# Antibody designs against a MarR family transcriptional regulator

The binder covers a patch of helix, strand and loop on its target, a MarR family transcriptional regulator, where nonpolar side chains lie among charged and polar ones.

Target sequence: MNKPIGYWIKRLDAALEAQLDATLSRIKLTRRQWHALGALSEGAMLPDQLEDILQPLWGGDTKLRERELAALVGRGLITMIDHRLALSEHGRDTYHQAQRLVEDAREDLSMGIGIDEYAMALSVLERMSLNAERLTR

Starting antibody Fv: VH: QVQLVQSGAEVKKPGASVKVSCKASGYIFSDYDLSWVRQAPGQGLEWMGWIFSALSITNYAQKLQGRVTMTTDTSTSTAYMELRSLRSDDTAVYYCARLVTGNEPHLDLWGRGTLVTVSS VL: DIQMTQSPSSVSASVGDRVTITCRASQGISKFLAWYQQKPGKAPKLLIYAADKLQSGVPSRFSGSGSGTDFTLTISSLQPEDFATYYCQQNYSERYTFGGGTKVEIK

Backbone model:
């Protein structure tokens, strides 16, 4: 009956990732696209600055980079304003819509779980994470 | 003043390739993008693709995937469209057009067109 | 890809007439639609973008309206220089598409 905590952590992590992907797909976004919009949501930037921020997301896969960014540009979500890359108004609206959808889906995940139960779970996971990090260094 | 100047007409045989140039002047090339549109004789406009120069990314019409390449050279303010493995039904006038991206995308400035004729 | 259907395919009209051209998208495209005018042997020219915004230098007799799937271009009082073919284009998706065109001819 009782699995170790690592089993539940891996199972929950996979389910959360799948839920995020499913949620974002309802508005035709991938997880990487959402992260790219998030970077620009904090302000317009030079093309080189955006490339530096996004490089880790692609892992050097130039075909993936081209596909993900082309979808954002083609949908009019990112553009050039005064020599800087920026979210368009539509891009900002899409990012906010994505945030709302993700937040709503998160509420579904906590159905039947009390606020105190959730807070305790967070505390336990945080404390165990710190203990584990200390043991490795 | 503000203009897109395209290369001259071309006659090609089936199976060949064509590369059409589009030189921009009178505006900051890197602030805008480009799209290519073609029109067969007596037919409507057909979108071919666009290139977003700032990030060097492209998007092509589905039927042209694998046959078309769009590039830019910012040092010369010139865009290029190459179409490979030409067929007779690729005979058309090829236009380059300046693409304004963002909330309200549109093609606000057009070249005069380049006739490409594909015949045996 | 999003299909754009223009109607009518042609219209015969007289100078001074009110001409309305319609464009229907195969799915909702919000206001991401542009209208272009093309005269024989010439490149297309932008008239309207974002469904209803008039491009600089375009006469005010041209107007656009619509949102979602149904859009119209209206010429309030047709002039001799307005005899041309008109195209709509969606730019909502990453792959833009044109309507089939509407030819406005002299009656």
């Amino acid at each position: 009956m009782n699995k170790p905590i690592g089993y539940w952590i891996k199972r929950l992590d996979a389910a959360l990732e799948a839920q995020l992907d499913a949620t974002l797909s309802r508005i035709k976004l991938t997880r990487r696209q959402w992260h790219a919009l998030g970077a620009l949501s904090e302000g317009a930037m030079l093309p080189d600055q955006l490339e530096d921020i996004l490089q880790p997301l692609w892992g050097g896969d130039t075909k993936l980079r081209e596909r993900e960014l082309a979808a954002l540009v083609g949908r009019g979500l990112i553009t050039m304003i005064d020599h800087r890359l920026a979210l368009s108004e539509h891009g900002r609206d899409t990012y906010h819509q994505a945030q709302r959808l993700v937040e709503d889906a998160r509420e579904d995940l906590s159905m039947g779980i009390g606020i105190d139960e959730y807070a305790m779970a967070l505390s336990v996971l945080e404390r165990m994470s710190l203990n584990a990090e200390r043991l490795t260094r | 003043q503000v203009q897109l100047v395209q290369s001259g007409a071309e006659v090609k045989k089936p199976g060949a390739s064509v590369k059409v140039s589009c030189k921009a002047s009178g505006y900051i090339f890197s602030d805008y993008d480009l799209s290519w549109v073609r029109q067969a004789p007596g037919q409507g406009l057909e979108w071919m693709g666009w290139i977003f120069s700032a990030l060097s990314i492209t998007n092509y019409a589905q039927k042209l995937q694998g046959r078309v390449t769009m590039t830019t050279d910012t040092s010369t303010s010139t865009a290029y469209m190459e179409l490979r493995s030409l067929r007779s039904d690729d005979t058309a006038v090829y236009y380059c057009a300046r693409l304004v991206t963002g909330n309200e995308p549109h093609l606000d400035l057009w070249g005069r067109g380049t006739l490409v004729t594909v015949s045996s | 890809d999003i299909q754009m259907t223009q109607s009518p395919s042609s219209v015969s009209a007289s100078v001074g007439d009110r001409v309305t051209i319609t464009c229907r998208a195969s799915q909702g495209i919000s206001k991401f639609l542009a209208w272009y005018q093309q005269k024989p042997g010439k490149a297309p020219k932008l008239l309207i973008y974002a469904a209803d915004k008039l491009q600089s230098g375009v006469p005010s007799r041209f107007s656009g309206s619509g949102s979602g799937t149904d859009f119209t271009l209206t010429i309030s009082s047709l002039q001799p220089e307005d005899f041309a073919t008109y195209y709509c284009q969606q730019n909502y998706s990453e792959r833009y598409t044109f309507g089939g065109g509407t030819k406005v001819e002299i009656k």

Structures and outcomes alike are computed, with nothing measured in a laboratory. Numbering runs sequentially along each chain. Binder residues are marked heavy or light, and unmarked residues belong to the target.

Initially, heavy Trp50, heavy Phe52 and heavy Ile57 of CDR-H2 gather around Val73, while CDR-H1 reaches His83 and CDR-H3 meets Thr79 and Ser88 through His90.

## 1. Heavy Thr58 and light Glu94

Tyrosine in place of heavy Thr58, with histidine in place of light Glu94, weakens the predicted interaction. The threonine in CDR-H2 hydrogen-bonds to Glu66 through both backbone and side chain, and the glutamate in CDR-L3 rests against Gly74. The variant cannot be placed reliably, and neither swap can be blamed alone. Both are dropped.

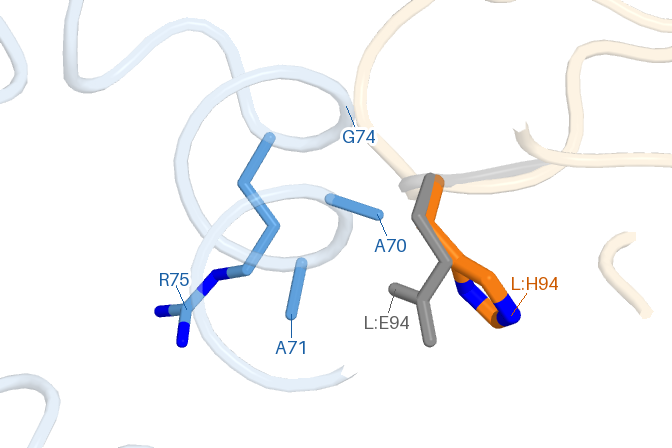
Histidine (orange) in place of light Glu94 (gray), overlaid on the earlier pose, with target Ala70, Ala71, Gly74 and Arg75 (blue). Each close-up shows one of several predicted models, with close polar atoms joined by dashes; some don't hold up in repeat predictions, and the text doesn't count them.

## 2. Heavy Leu55

In this model, lysine in place of heavy Leu55 appears to leave the antibody worse at binding. This CDR-H2 leucine touches Leu85, and its backbone hydrogen-bonds to Arg65. The lysine's contacts are uncertain, but a positive charge near Arg65 may be unfavorable. Leucine stays.

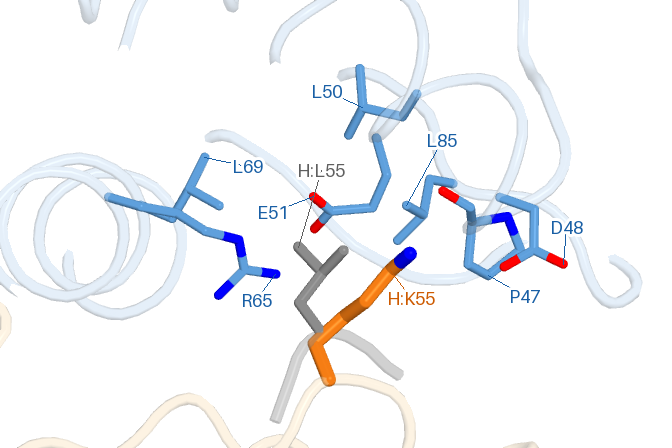
Lysine in place of heavy Leu55, overlaid on the earlier pose, with Glu51, Arg65 and Leu85.

## 3. Light Tyr96

With phenylalanine in place of light Tyr96, predicted affinity holds about steady. The CDR-L3 tyrosine only grazes Gly74, so its hydroxyl seems to add little at this stage, although the variant's placement is uncertain. Tyrosine is retained.

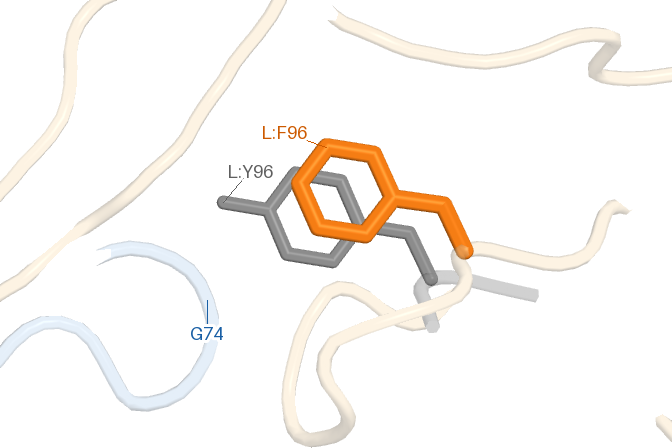
Phenylalanine in place of light Tyr96, with Gly74.

## 4. Light Tyr96

Putting aspartate in place of light Tyr96 loosens the modelled grip on the target. No dependable structure emerges. Since phenylalanine is tolerated, the cost plausibly comes from losing the aromatic ring or bringing a charge near Gly74. The starting sequence remains the best design so far.

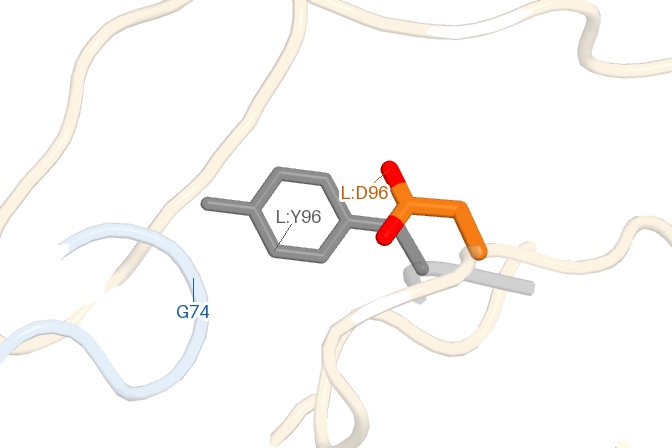
Aspartate in place of light Tyr96, with Gly74.

## 5. Heavy Trp50, Ile57 and Thr58

Methionine in place of heavy Trp50, histidine in place of heavy Ile57 and tyrosine in place of heavy Thr58 together seem to hurt predicted binding. The original residues cover one helix at Glu66, Leu69, Ala70, Val73 and Gly74. The swaps may disturb this largely nonpolar fit, but their contacts are unresolved and their effects cannot be separated. None is kept.

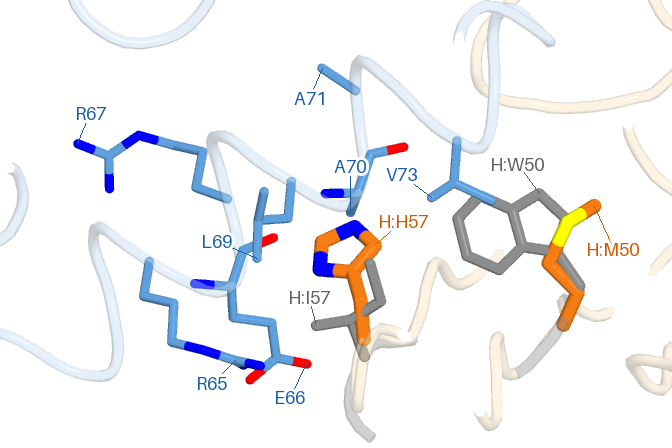
Histidine in place of heavy Ile57 and methionine in place of heavy Trp50, overlaid on the earlier pose, with Glu66, Leu69, Ala70 and Val73.

## 6. Light Tyr92

For glutamate in place of light Tyr92, the prediction is better binding. The CDR-L3 tyrosine only brushes Gly74 and Arg75, whereas glutamate forms a salt bridge with Lys28 in a target loop. This charge pairing probably contributes to the gain. Elsewhere, light Tyr96 gains a hydrogen bond to the Gly74 backbone, while heavy Asp31 loses its bond to His83 and heavy Phe52 leaves Thr79. This becomes the best design so far.

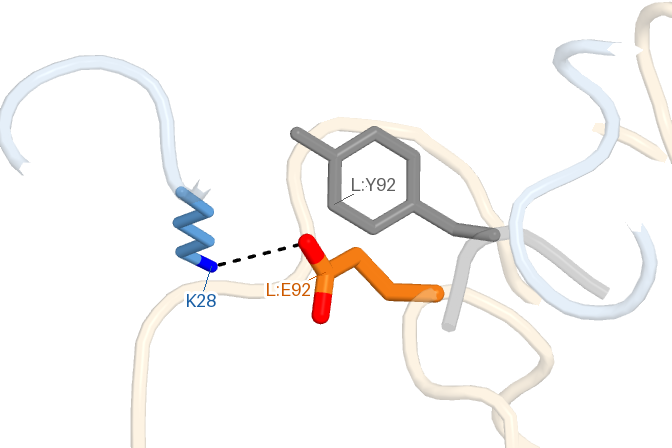
Glutamate in place of light Tyr92, with Lys28.

## 7. Heavy Phe52 and Leu55

Leucine in place of heavy Phe52, with proline in place of heavy Leu55, greatly weakens the predicted interaction. The phenylalanine lies against a hydrophobic cluster of Val73, Met80 and Leu85, and heavy Leu55 makes the backbone bond to Arg65. Poorer packing or a distorted loop could explain the loss, but no reliable structure distinguishes them. Both swaps are dropped.

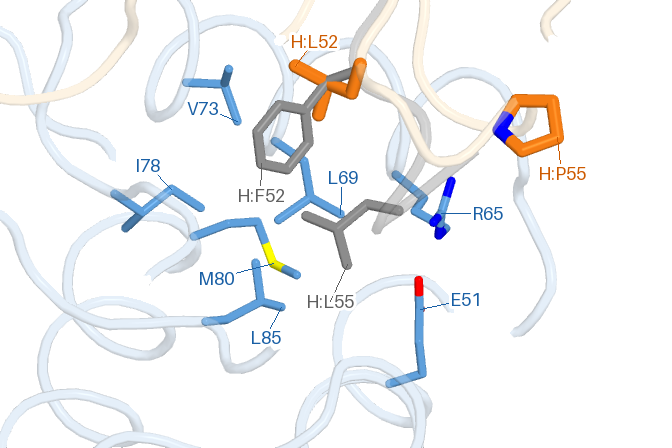
Proline in place of heavy Leu55 and leucine in place of heavy Phe52, overlaid on the earlier pose, with Arg65, Val73, Met80 and Leu85.

## 8. Heavy Ile57

In this model, valine in place of heavy Ile57 appears to leave the antibody better at binding. Isoleucine contacts Glu66, Leu69 and Val73; valine, one carbon smaller, settles against Leu69 and Ala70 and may fit the helix more comfortably. The contacts with His83 and Thr79 lost in design 6 return, while the Lys28 salt bridge and Gly74 hydrogen bond disappear. Valine is carried forward.

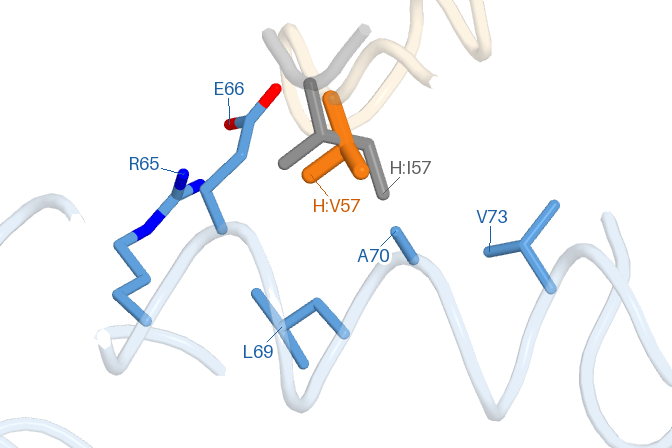
Valine in place of heavy Ile57, with Glu66, Leu69, Ala70 and Val73.

## 9. Heavy Leu55

With proline in place of heavy Leu55 as the only swap, predicted affinity falls sharply. Here the leucine touches Pro47, Glu51 and Leu85 and keeps its backbone bond to Arg65. Proline lacks an amide hydrogen and restricts the backbone, so it may disrupt the loop shape behind that bond, though its placement is uncertain. Leucine stays.

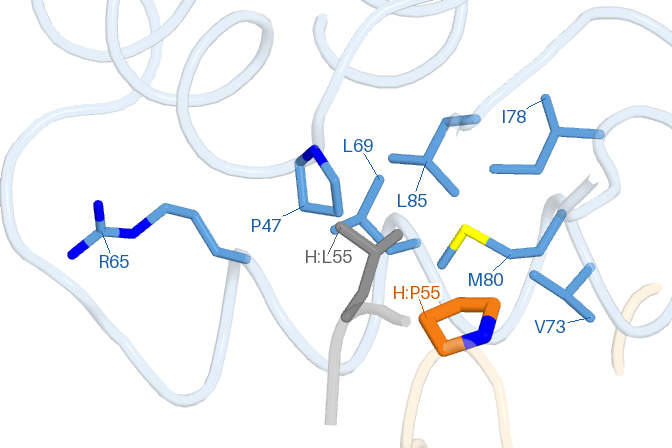
Proline in place of heavy Leu55, with Pro47, Arg65 and Leu85.

## 10. Heavy Val57

Putting asparagine in place of heavy Val57 greatly loosens the modelled grip. Valine sits against nonpolar Leu69 and Ala70, where an amide would probably shed water without finding good hydrogen-bond partners. No trustworthy structure is available to confirm this. Valine is retained.

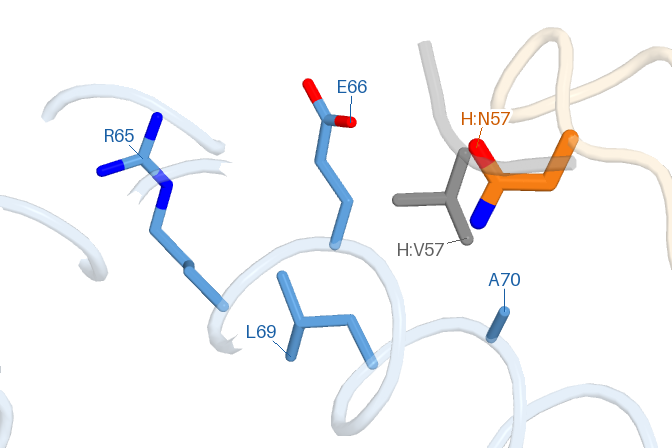
Asparagine in place of heavy Val57, with Leu69 and Ala70.

## 11. Heavy Asn103

Alanine in place of heavy Asn103 seems to hurt predicted binding. The CDR-H3 asparagine hydrogen-bonds to Ser88 and to the backbones of Glu89 and His90, and also leans on Glu89. Alanine merely rests against His90, which apparently does not repay the lost polar contacts. The swap is set aside.

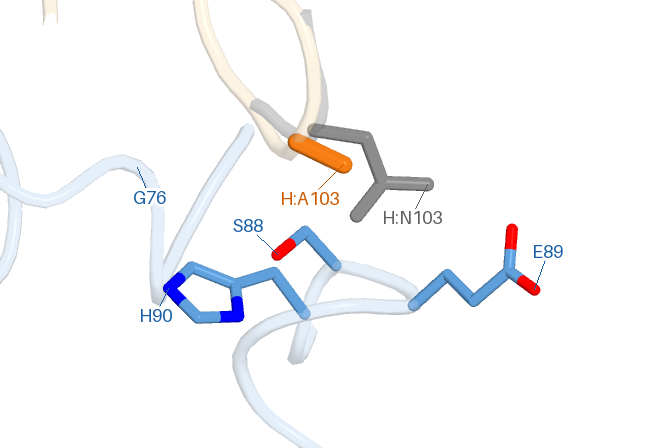
Alanine in place of heavy Asn103, with Ser88, Glu89 and His90.

## 12. Heavy Ser56

For asparagine in place of heavy Ser56, the prediction is essentially unchanged binding. Either residue only skims Arg65 and Glu66, suggesting that this CDR-H2 side chain contributes little. Serine stays.

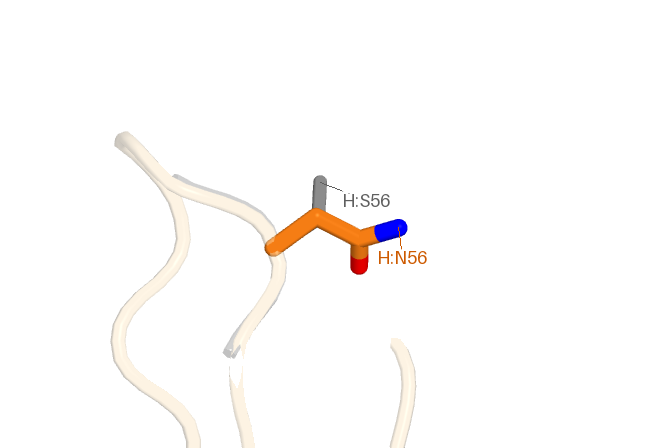
Asparagine in place of heavy Ser56, with no target residue close enough to draw.

## 13. Heavy Phe29 and Asp33

Isoleucine in place of heavy Phe29, with leucine in place of heavy Asp33, strengthens the predicted interaction. Neither original CDR-H1 residue contacts the target steadily, nor does the isoleucine, but the leucine reaches Val73. Trading a charge for hydrocarbon beside this nonpolar residue is a plausible cause, although neither swap is tested alone.

Heavy Asn59 also gains contact with Ala70, and heavy Pro105 with Arg75 and Gly76. Heavy Phe52 leaves Thr79, heavy Ala54 leaves Met80, and heavy Asn103 loses its bond to Ser88. Both swaps are kept.

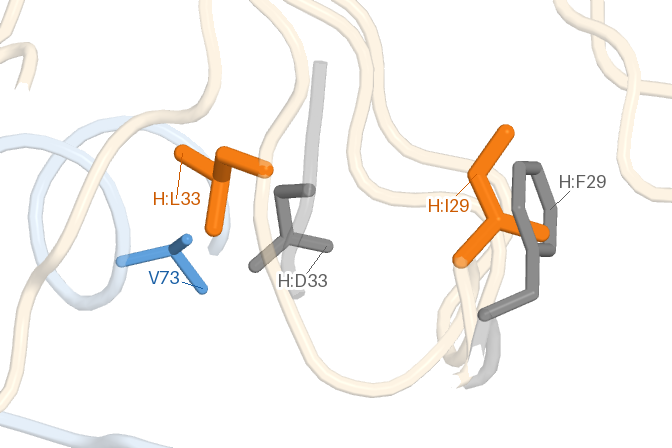
Leucine in place of heavy Asp33 and isoleucine in place of heavy Phe29, with Val73.

## 14. Heavy Asp31, Asn103 and Asp108

In this model, glutamate in place of heavy Asp31, alanine in place of heavy Asn103 and serine in place of heavy Asp108 appear to leave the antibody better at binding. The longer glutamate keeps the Met80 contact and His83 hydrogen bond and adds packing against His83. Alanine rests on Glu89, while heavy position 108 has no steady contact before or after.

Heavy Gly102 gains a backbone-to-backbone hydrogen bond with His90, heavy Pro105 trades Arg75 for His90, and heavy Ala54 regains Met80. Heavy Ile28 leaves His83, and heavy Leu55 leaves Glu51. Unlike in design 11, the asparagine being replaced is only loosely engaged, which may make it cheaper to lose. No single swap can be credited, and all three are carried forward.

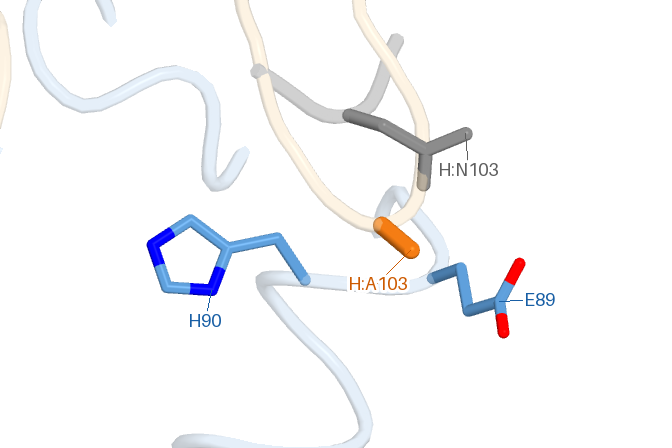
Alanine in place of heavy Asn103, with Glu89 and His90.

## 15. Heavy Leu55

With alanine in place of heavy Leu55, predicted affinity holds about steady. The Leu85 contact goes, but the backbone bond to Arg65 persists and heavy Ser56 adds its own. Alongside the lysine and proline results, this suggests that backbone shape and charge matter more here than bulk. Leucine stays.

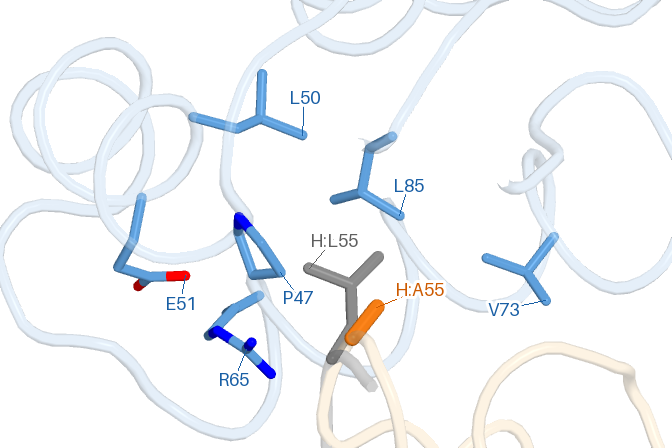
Alanine in place of heavy Leu55, with Arg65 and Leu85.

## 16. Heavy Thr58

Putting asparagine in place of heavy Thr58 leaves the modelled grip essentially unchanged. The side-chain hydrogen bond to Glu66 is lost while the backbone bond survives, so the former appears dispensable. Threonine is retained.

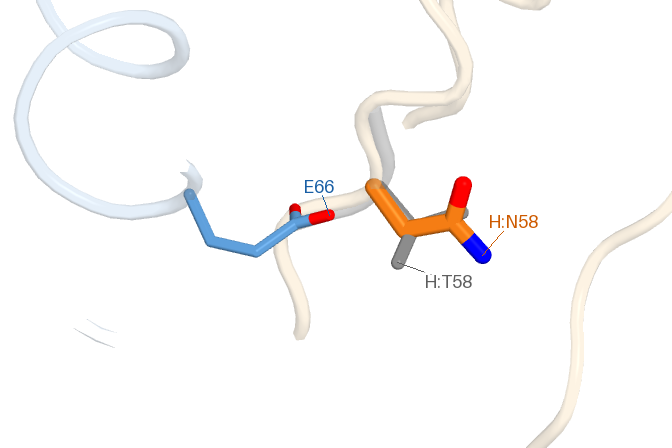
Asparagine in place of heavy Thr58, with Glu66.

## What the target wants from a binder

Design 14 is the best overall, with a confidently modelled interface and far better predicted binding than the start. It carries heavy Ile29, Glu31, Leu33, Val57, Ala103 and Ser108, together with light Glu92.

Final sequence: VH: QVQLVQSGAEVKKPGASVKVSCKASGYIISEYLLSWVRQAPGQGLEWMGWIFSALSVTNYAQKLQGRVTMTTDTSTSTAYMELRSLRSDDTAVYYCARLVTGAEPHLSLWGRGTLVTVSS VL: DIQMTQSPSSVSASVGDRVTITCRASQGISKFLAWYQQKPGKAPKLLIYAADKLQSGVPSRFSGSGSGTDFTLTISSLQPEDFATYYCQQNESERYTFGGGTKVEIK

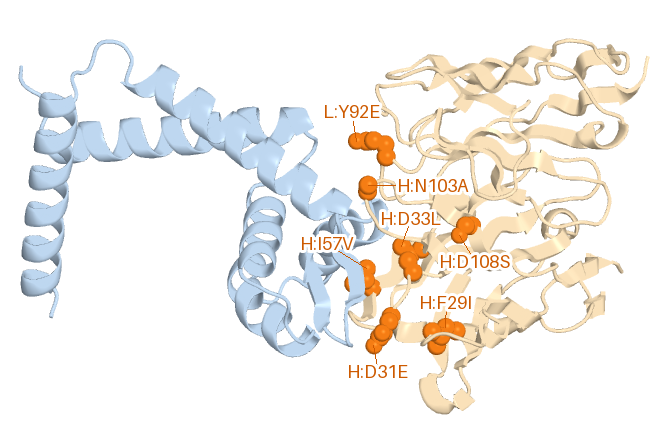
The final complex, with the target pale blue, the binder pale orange and side chains that differ from the start as orange spheres.

The predictions favor a hydrophobic center: aromatic heavy Trp50 and heavy Phe52 with aliphatic heavy Leu33 around Val73, and compact heavy Val57 against Leu69 and Ala70. Beside it, heavy positions 55 and 58 hold Arg65 and Glu66 through backbone hydrogen bonds, and tolerate alanine and asparagine respectively.

At the rim, the favored design pairs acidic light Glu92 with Lys28, a salt bridge present again in the final model, and heavy Glu31 with His83. It keeps an aromatic ring at light position 96 beside Gly74. CDR-H3 bonds to His90 through the heavy Gly102 backbone, where earlier designs use the heavy Asn103 side chain.

The predictions disfavor proline or lysine at heavy position 55, asparagine at heavy position 57, aspartate at light position 96, and removing heavy Asn103 while its hydrogen bonds are intact. Tyrosine at heavy position 58 and replacement of either central aromatic residue also warrant caution, although they are tested only alongside other swaps.